# Mutating a minibinder against a DUF7053 domain-containing protein

The target is a DUF7053 domain-containing protein from Teratosphaeriaceae.

Target sequence: MFRTTFHNTVTDPIPVNVDSKGVVDLLHDHSFLITMSPIVTRHSEVSRDPVTQKVTYDVWENLDLLPFGLWKYELRFTAAFENKADGVITHIEAPMGFQSKADYTVRGKQGFEESGAMELNEAIESSCSHIFRPFVEWTMVPVRRKMHAQIIARAHEMQHGIQS

Starting sequence of the 75-residue minibinder: NDPEDEGLSPEEKEPARISRMIPRVVARVRDDFAAAGEDPSEQEFIRAGFITAVASGLPPEATMGLVIAIRIFHQ

Modelled complex:
Amino acid sequence: MFRTTFHNTVTDPIPVNVDSKGVVDLLHDHSFLITMSPIVTRHSEVSRDPVTQKVTYDVWENLDLLPFGLWKYELRFTAAFENKADGVITHIEAPMGFQSKADYTVRGKQGFEESGAMELNEAIESSCSHIFRPFVEWTMVPVRRKMHAQIIARAHEMQHGIQS
Amino acid sequence: NDPEDEGLSPEEKEPARISRMIPRVVARVRDDFAAAGEDPSEQEFIRAGFITAVASGLPPEATMGLVIAIRIFHQ
């Protein structure tokens, strides 16, 4: 089975009424990122690199594959997080050789840095069997935009003291 | 004798067929939800993807790979 590696970049503006530091704080909250999906049932820290402060977690999810809960497939994967001053680097390793590395950066909007406008950038490197590439590559952008919107919305909620 | 298999050796035909099926399964699931006016949850989409893949004749390993791909890259 031949493997392929491919890259995507997704950039979304951070609204002026949302504190970009709050977005960075959420990117540093590994449990928030892991549990954004309600499918995740549990996660636990597996290791912590004392030099880089990279933290690796096991993550478990139940996928309901048949109606009426007749079959729940438990998916386990690892998620590693390395915080940086303006974001986080993530590495997902899943069964069947699926891998995803993402570099999240909160930065001044390119070309408009003097305006104070901010953006969330995600640079993604994906690896899988070539038979899945068309699906993965085609769906990447809209899915990541939804995820970015959730992170930004949560930062806005926390900025105004809203808890969910 | 699928015309999309022209020039492929026999051992290349099955992987090529599977590679073409995967996007078609996902597109059908999305189109079905859109036609119903529904915005599925992640679990609903994954389940529909699994069922549609099986019904389309996708082999078990490729079906599970598709399910995992949906979850991992839609995280």
């Amino acid at each position: 089975m031949f493997r392929t590696t491919f890259h995507n970049t997704v950039t979304d503006p951070i609204p002026v009424n949302v504190d970009s530091k709050g977005v960075v704080d959420l990117l540093h909250d590994h449990s928030f990122l892991i549990t954004m999906s309600p499918i995740v049932t549990r996660h636990s820290e597996v290791s912590r690199d004392p030099v880089t402060q990279k933290v690796t977690y096991d993550v478990w999810e139940n996928l309901d594959l048949l109606p009426f809960g007749l079959w729940k497939y438990e998916l386990r994967f690892t998620a590693a997080f390395e915080n940086k001053a303006d974001g986080v680097i993530t590495h997902i390793e899943a069964p069947m050789g699926f891998q995803s590395k993402a570099d999240y950066t909160v930065r001044g909007k390119q070309g408009f840095e003097e305006s104070g406008a901010m953006e969330l950038n995600e640079a993604i490197e994906s690896s899988c069997s070539h038979i899945f590439r068309p699906f993965v590559e085609w769906t990447m952008v809209p899915v990541r935009r939804k995820m970015h919107a959730q992170i930004i919305a949560r930062a806005h909620e926390m900025q105004h003291g809203i808890q969910s | 004798n699928d015309p999309e298999d022209e020039g492929l050796s026999p051992e290349e035909k099955e992987p090529a067929r599977i590679s073409r099926m995967i996007p078609r399964v996902v597109a059908r699931v999305r189109d079905d939800f859109a036609a119903a006016g529904e915005d599925p949850s992640e679990q609903e989409f994954i389940r529909a993807g699994f069922i549609t893949a099986v019904a389309s004749g996708l082999p078990p390993e490729a079906t599970m790979g598709l399910v995992i791909a949906i979850r991992i890259f839609h995280q």

All structures and binding outcomes described here are computational predictions, and none has been measured in an experiment.

Round 1. The binder mutation Ile68→Leu comes out behind the starting design in the prediction. Ile68, in helix 3, lies against the target's Leu75, Met96 and Phe98. Leucine keeps these partners and adds target Pro95, but elsewhere binder Ile51 loses touch with target Pro67. The two side chains are isomers, so the cost may lie in where they branch. The starting design remains the incumbent, the best design so far and the basis for the next round.

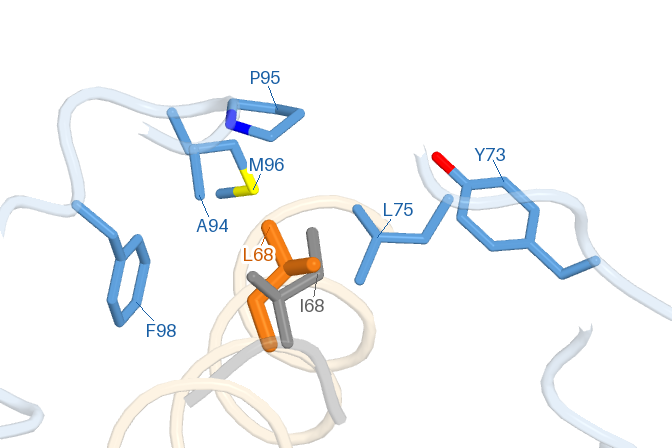
Ile68→Leu near target Leu75, Pro95, Met96 and Phe98, with the old side chain gray, the new one orange and target residues blue. Throughout, dashed lines are the polar contacts of just the one model drawn; the discussion ignores those that don't recur across predictions.

Round 2. Phe50→Ala/Ala69→Met is predicted to destabilize the complex severely. In the incumbent, Phe50 of helix 2 meets target Leu65 and Trp71, while Ala69 of helix 3 nestles against target Phe98 and Phe135. The variant cannot be placed reliably on the target. Removing a ring could leave a hollow, and enlarging alanine could crowd its neighbors, but these effects cannot be separated here.

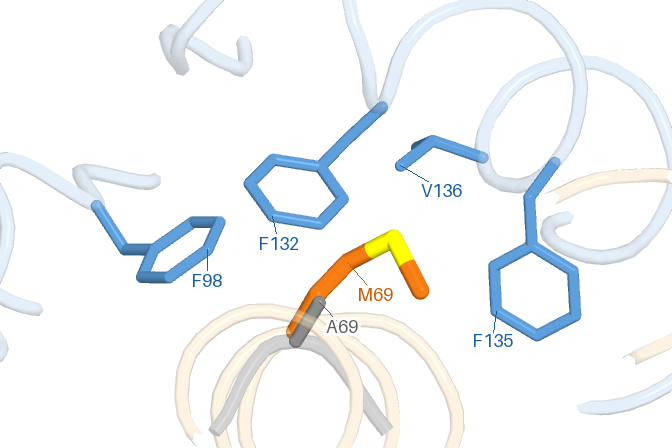
Ala69→Met beside target Phe98, Phe132, Phe135 and Val136.

Round 3. With Pro23→Leu, predicted affinity increases. The proline, in binder helix 1, only grazes target Pro134, whereas leucine rests against both Pro134 and Phe135. Binder Ser19 also gains a hydrogen bond to the backbone of target Ile131. Leucine probably covers this nonpolar patch better, and it supplies the backbone NH that proline lacks, which may steady the helix. The variant becomes the incumbent.

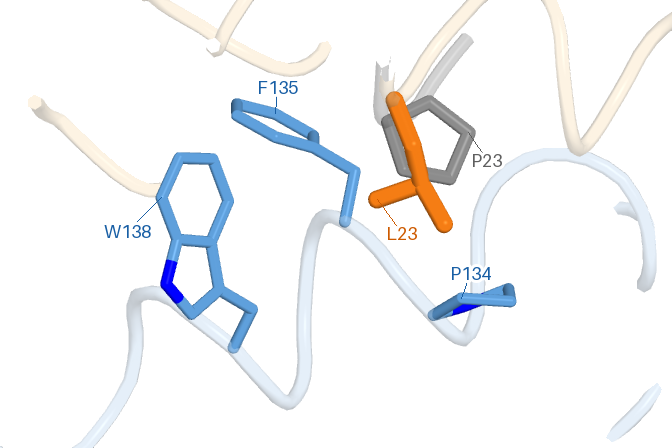
Pro23→Leu with target Pro134, Phe135 and Trp138.

Round 4. Phe50→Leu is expected to reduce affinity sharply. The binder's phenylalanine contacts target Leu65 and Trp71, and with leucine no trustworthy binding arrangement emerges. Leucine is both nonpolar and comfortable in a helix, so those properties alone seem insufficient at this position.

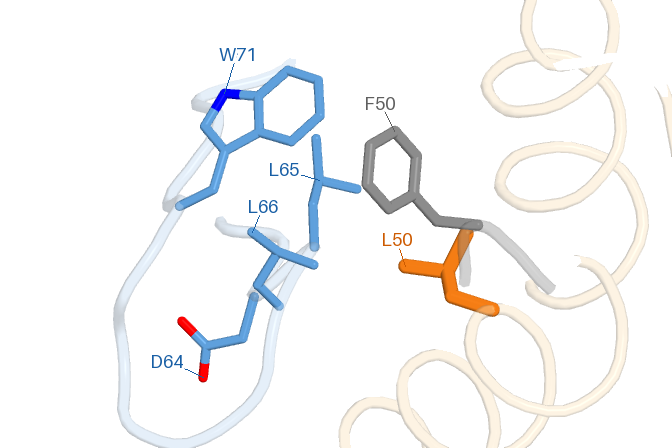
Phe50→Leu near target Asp64, Leu65, Leu66 and Trp71.

Round 5. Arg30→Gln/Phe50→Leu falls far behind the incumbent in the prediction. Before the change, Arg30 in binder helix 1 leans on target Trp138, and Phe50 on target Leu65 and Trp71. Afterward the binder's placement is uncertain. Leu50 alone is enough for a similar loss in round 4, so all we learn about Gln30 is that it does not rescue it.

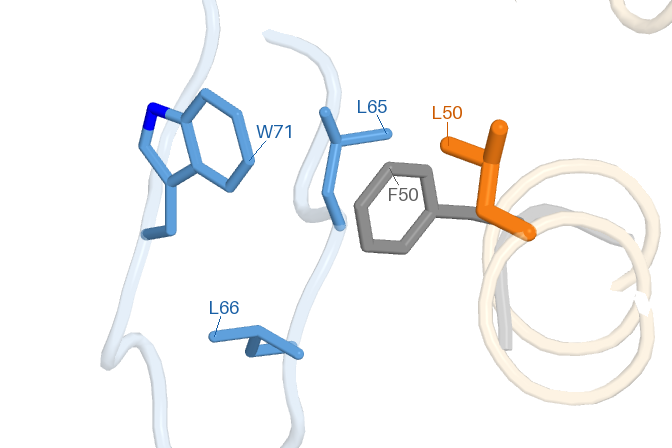
Phe50→Leu, with the variant overlaid on the earlier design's pose, beside target Leu65, Leu66 and Trp71.

Round 6. Ile46→Trp is predicted to be highly damaging. Ile46, in binder helix 2, makes a simple aliphatic contact with target Leu63, and the tryptophan variant yields no dependable model of the complex. A plausible reading is that the rigid double ring is too large for the space. Extra hydrophobic surface helps only where there is room for it.

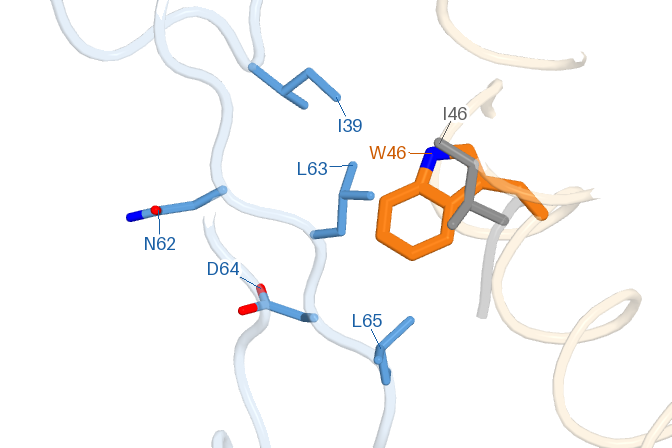
Ile46→Trp among target Ile39, Asn62, Leu63, Asp64 and Leu65.

Round 7. For Glu61→Asn/Ile72→Arg, both in helix 3, predicted affinity decreases steeply. Binder Glu61 merely brushes target Met96, but Ile72 sits in a nonpolar pocket formed by target Phe77, Ile92 and Ala94. The variant's contacts are too uncertain to read. Burying a charge without a partner is costly, which makes arginine the likelier culprit, although the pair does not isolate it.

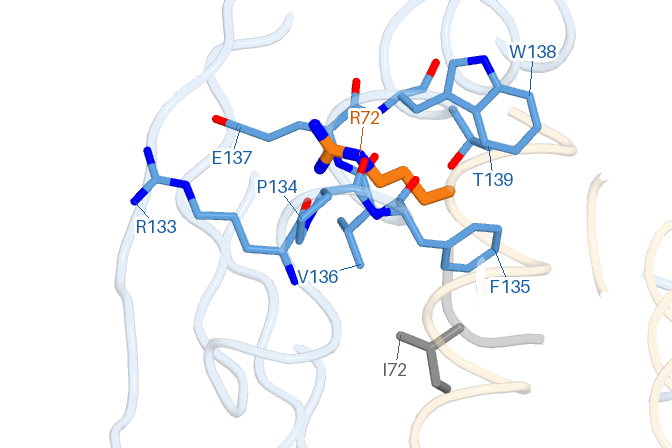
Ile72→Arg, with the variant superposed on the earlier design's pose and target residues Arg133 through Thr139 drawn.

Round 8. Ile72→Leu is predicted to be tolerated, with no clear gain, so the incumbent stands. Leucine retains target Ala94 but trades Phe77 and Ile92 for Phe98. Nearby, binder Ile68 reaches target Pro95, binder Phe73 gains a backbone hydrogen bond to target Thr139 while leaving Ser126, and binder His74 parts from target Val143. These gains and losses appear to cancel.

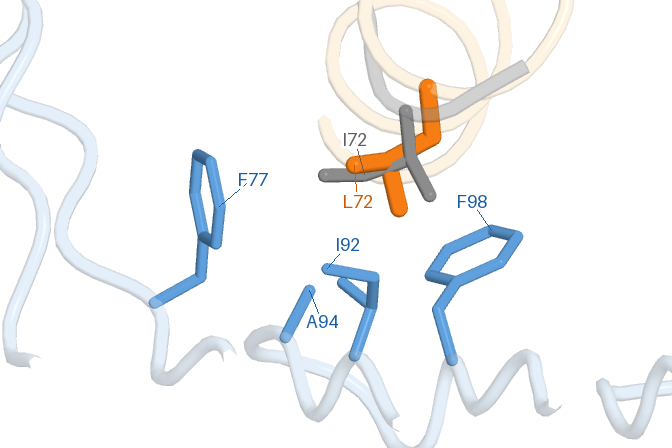
Ile72→Leu with target Phe77, Ile92, Ala94 and Phe98.

Round 9. Arg47→Asn/Arg71→Leu is predicted to destabilize the complex greatly. Arg47, in binder helix 2, lies along the target loop of Leu65, Leu66 and Pro67. Arg71, in helix 3, touches target Leu75, hydrogen-bonds to target Ser37 and forms a salt bridge with target Glu61. With both arginines replaced, no convincing bound position is found, and the loss cannot be assigned to either mutation.

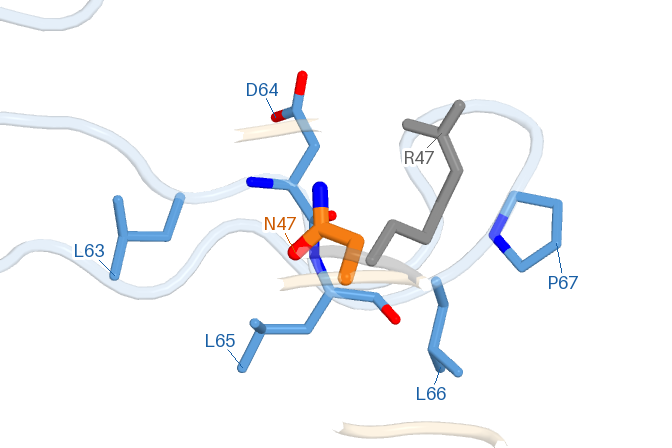
Arg47→Asn, with the variant laid over the earlier design's pose, alongside target Leu63 through Pro67.

Round 10. Ile22→Phe comes out far behind in the prediction. In binder helix 1, isoleucine contacts target Ile131 and Phe132, while phenylalanine shifts to Phe132 and Phe135. Over in helix 2, binder Glu42 loses its hydrogen bond to target Ser37, and binder Ile46 separates from target Leu63. The larger ring may alter how the whole binder sits, though these contacts alone do not explain so large a drop.

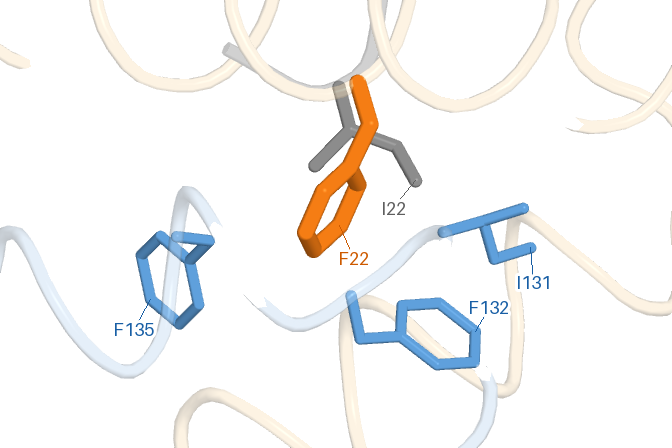
Ile22→Phe beside target Ile131, Phe132 and Phe135.

Round 11. His74→Gln is expected to enhance affinity. Histidine, at the end of binder helix 3, touches only target Val143. Glutamine keeps that contact, extends to target Phe135 and Thr139, and forms a hydrogen bond with Thr139. Its flexible amide seems well suited to reaching a hydroxyl on this largely nonpolar face of the target helix. Gln74 joins Leu23 in the incumbent.

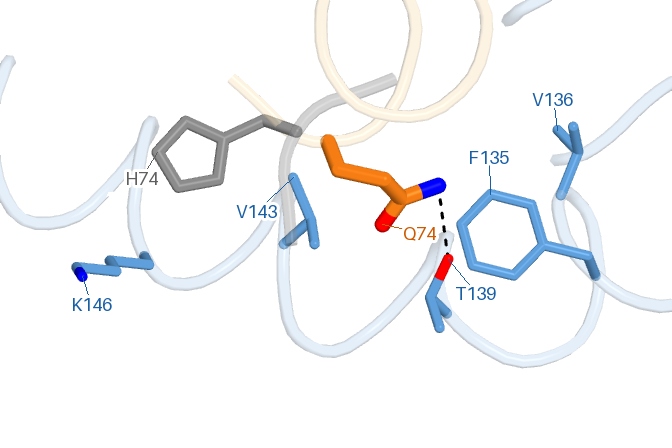
His74→Gln near target Phe135, Thr139 and Val143.

Round 12. Ile72→Val leaves predicted affinity about where it is and is not kept. Valine, one carbon smaller, touches target Phe98 in place of Phe77, Ile92 and Ala94. Binder Ile46 and Ile68 also lose their respective contacts with target Leu63 and Leu75. Together with round 8, this suggests that the pocket accepts several aliphatic shapes.

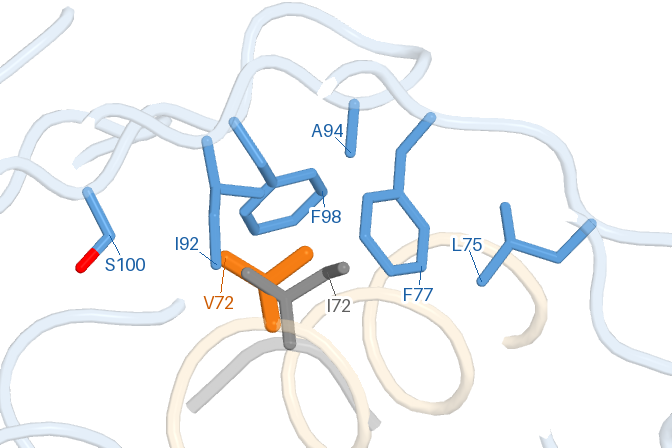
Ile72→Val among target Leu75, Phe77, Ile92, Ala94 and Phe98.

Round 13. Val26→Pro/Phe50→Thr finishes roughly level in the prediction, leaving the incumbent in place. Proline, in helix 1, keeps valine's contact with target Phe135 but gives up Trp138. Threonine meets target Leu65, Leu66 and Trp71, as phenylalanine does. Binder Thr63 and Met64 gain target Trp71, and Met64 also gains target Met96, while binder Ile46 loses target Leu63 and binder Arg47 loses target Asp64 and Leu65. Given leucine's result at position 50, this is surprising. Repacking by helix 3 may compensate for the missing ring, at least in this combination.

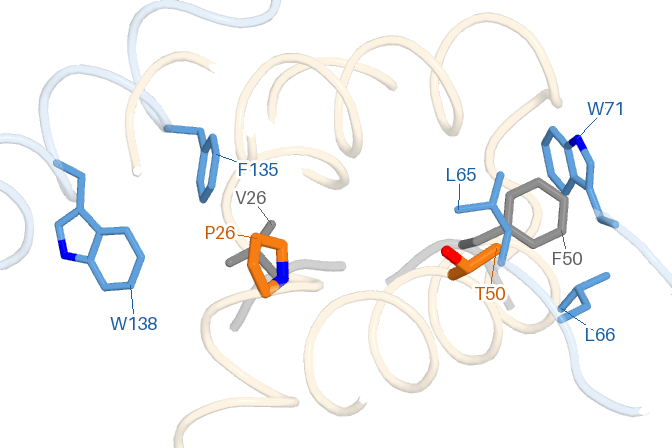
Val26→Pro/Phe50→Thr with target Leu65, Leu66, Trp71, Phe135 and Trp138.

Round 14. Glu42→Leu/Arg71→Ala is predicted to stabilize the complex. Both old side chains hydrogen-bond to target Ser37, and Arg71 has its salt bridge to target Glu61. All of these bonds disappear. Leu42, in helix 2, keeps target Ile39 and adds Pro38, while Ala71 retains only target Leu63. Binder Phe73 gains target Met140, although binder Val26, Arg47 and Ile72 lose target Trp138, Asp64 and Ile92, respectively. Charged groups pay to shed water at an interface, and these may not have been earning that cost back. Neither mutation can be credited alone, and both enter the incumbent.

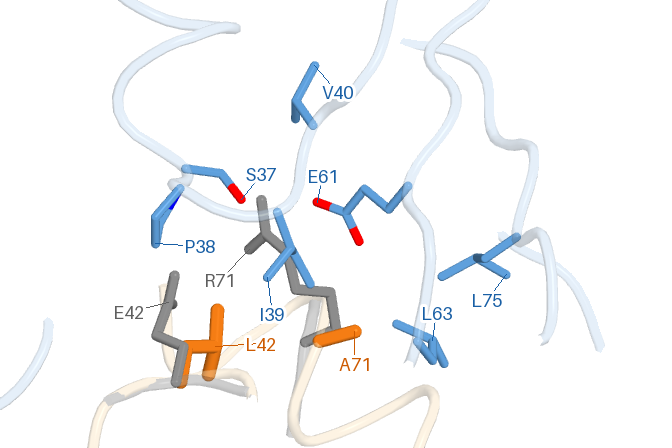
Glu42→Leu/Arg71→Ala near target Ser37, Pro38, Ile39, Glu61, Leu63 and Leu75.

Round 15. Gln75→His is predicted to be neutral and is not adopted. The binder's terminal residue lies just beyond helix 3 and touches target Ser37 with either side chain. Exchanging one polar group for another, with the same partner, apparently changes little.

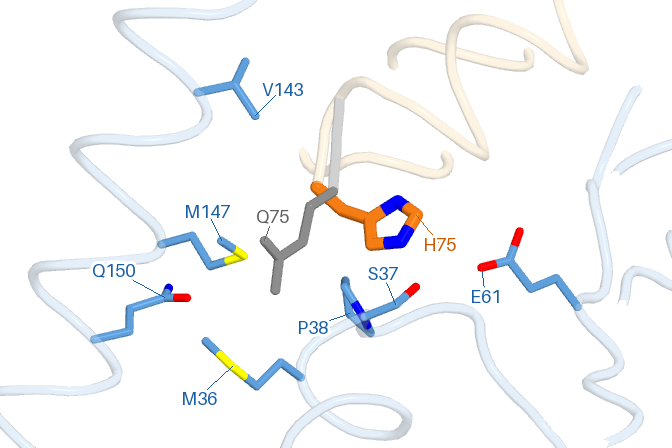
Gln75→His with target Ser37 and surrounding residues, including Met36, Pro38 and Glu61.

Round 16. Phe50→Tyr is tolerated in the prediction but offers no clear advantage, so phenylalanine stays. Tyrosine preserves the contacts with target Leu65 and Trp71 and adds Leu66. Its ring presumably fills the same space, with the hydroxyl contributing little either way.

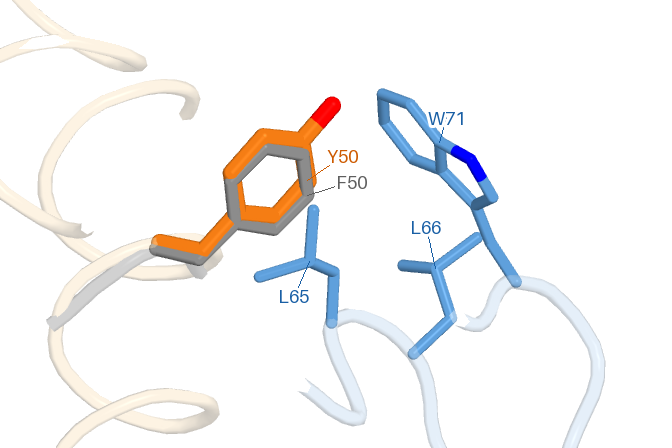
Phe50→Tyr beside target Leu65, Leu66 and Trp71.

Round 17. Arg47→Ile is expected to reduce affinity drastically. The binder's arginine stretches across target Leu65, Leu66 and Pro67, whereas the isoleucine variant has no well-defined position on the target. Those partners are nonpolar, so arginine may serve through its long, flexible stem, which a short branched residue cannot imitate. The same reasoning could apply to Asn47 in round 9.

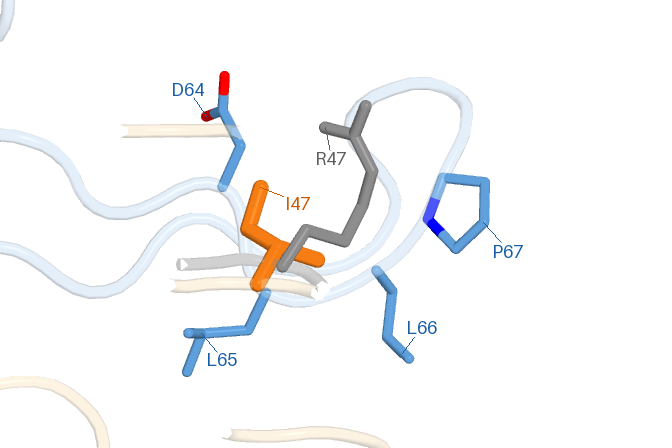
Arg47→Ile, with the variant overlaid on the earlier design's pose, near target Asp64, Leu65, Leu66 and Pro67.

Round 18. With Ser41→Thr, predicted affinity is essentially unchanged, and the incumbent is retained. This binder residue sits in the loop before helix 2. Neither side chain makes a persistent contact with the target, so the added methyl group probably has nothing to engage.

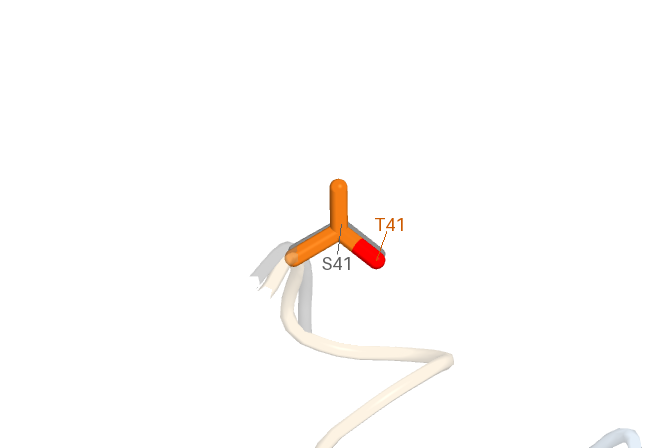
Ser41→Thr, with no target residue close enough to be drawn.

Round 19. Phe73→Met/Gln75→His comes out about even in the prediction and is not carried forward. Phe73, in helix 3, contacts target Phe98, Ser100, Val136 and Met140. Methionine keeps the last two and adds target Phe135, Thr139 and Val143, plus a backbone hydrogen bond to Arg144. His75 keeps target Ser37, adds Ile34, Phe77 and Ile92, and hydrogen-bonds to target Glu61. Binder Ile72 gains target Phe98, but binder Gln74 loses target Phe135 and its hydrogen bond to Thr139. Those losses may offset the gains, a reminder that more contacts need not mean tighter predicted binding.

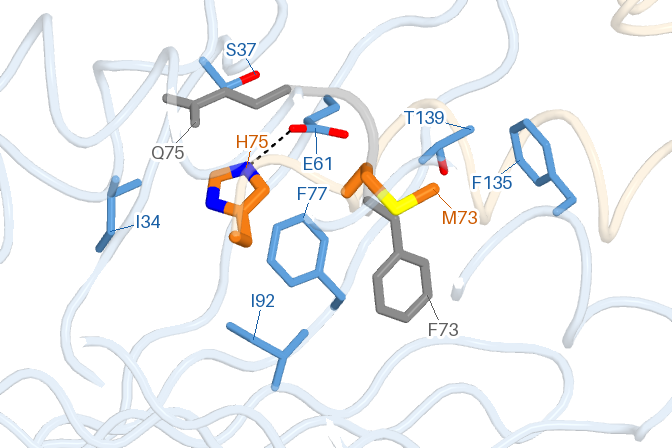
Phe73→Met/Gln75→His among target Ile34, Ser37, Glu61, Phe77, Ile92, Phe135 and Thr139.

The best design overall is the incumbent from round 14. It carries Pro23→Leu/Glu42→Leu/Arg71→Ala/His74→Gln and comes out far ahead of the start in the prediction, with a confidently modelled interface.

Final sequence: NDPEDEGLSPEEKEPARISRMILRVVARVRDDFAAAGEDPSLQEFIRAGFITAVASGLPPEATMGLVIAIAIFQQ

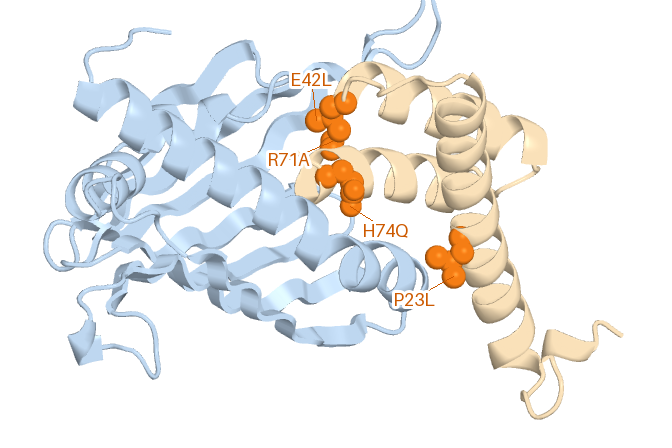
The whole final complex, with the target pale blue, the binder pale orange and side chains that differ from the start shown as orange spheres.

The predictions favor a mostly nonpolar binding face spread over three helices. On binder helix 1, they favor aliphatic side chains, Ile22, Leu23 and Val26, against the target patch of Ile131, Phe132, Pro134 and Phe135. On helix 2, they favor the compact Ile46 against target Leu63, the long Arg47 across the target's Leu65 to Pro67 loop, and phenylalanine or tyrosine at position 50 beside target Trp71. Threonine is also tolerated there in its one test, alongside Pro26.

On helix 3, the predictions prefer isoleucine to leucine at binder position 68, accept isoleucine, leucine or valine at 72, and favor a glutamine at 74 that can hydrogen-bond to target Thr139. Binder Ala69 and Phe73 fill out the packing around target Phe98. As a pair, the binder's nonpolar Leu42 and Ala71 are preferred to the original charged residues, even at the cost of a salt bridge.

The predictions argue against bulky rings at binder positions 22 and 46, leucine at 50 and isoleucine at 47. Less certainly, since each appears only in a double mutant, they also argue against asparagine at 47, alanine at 50, methionine at 69, leucine at 71 and arginine at 72.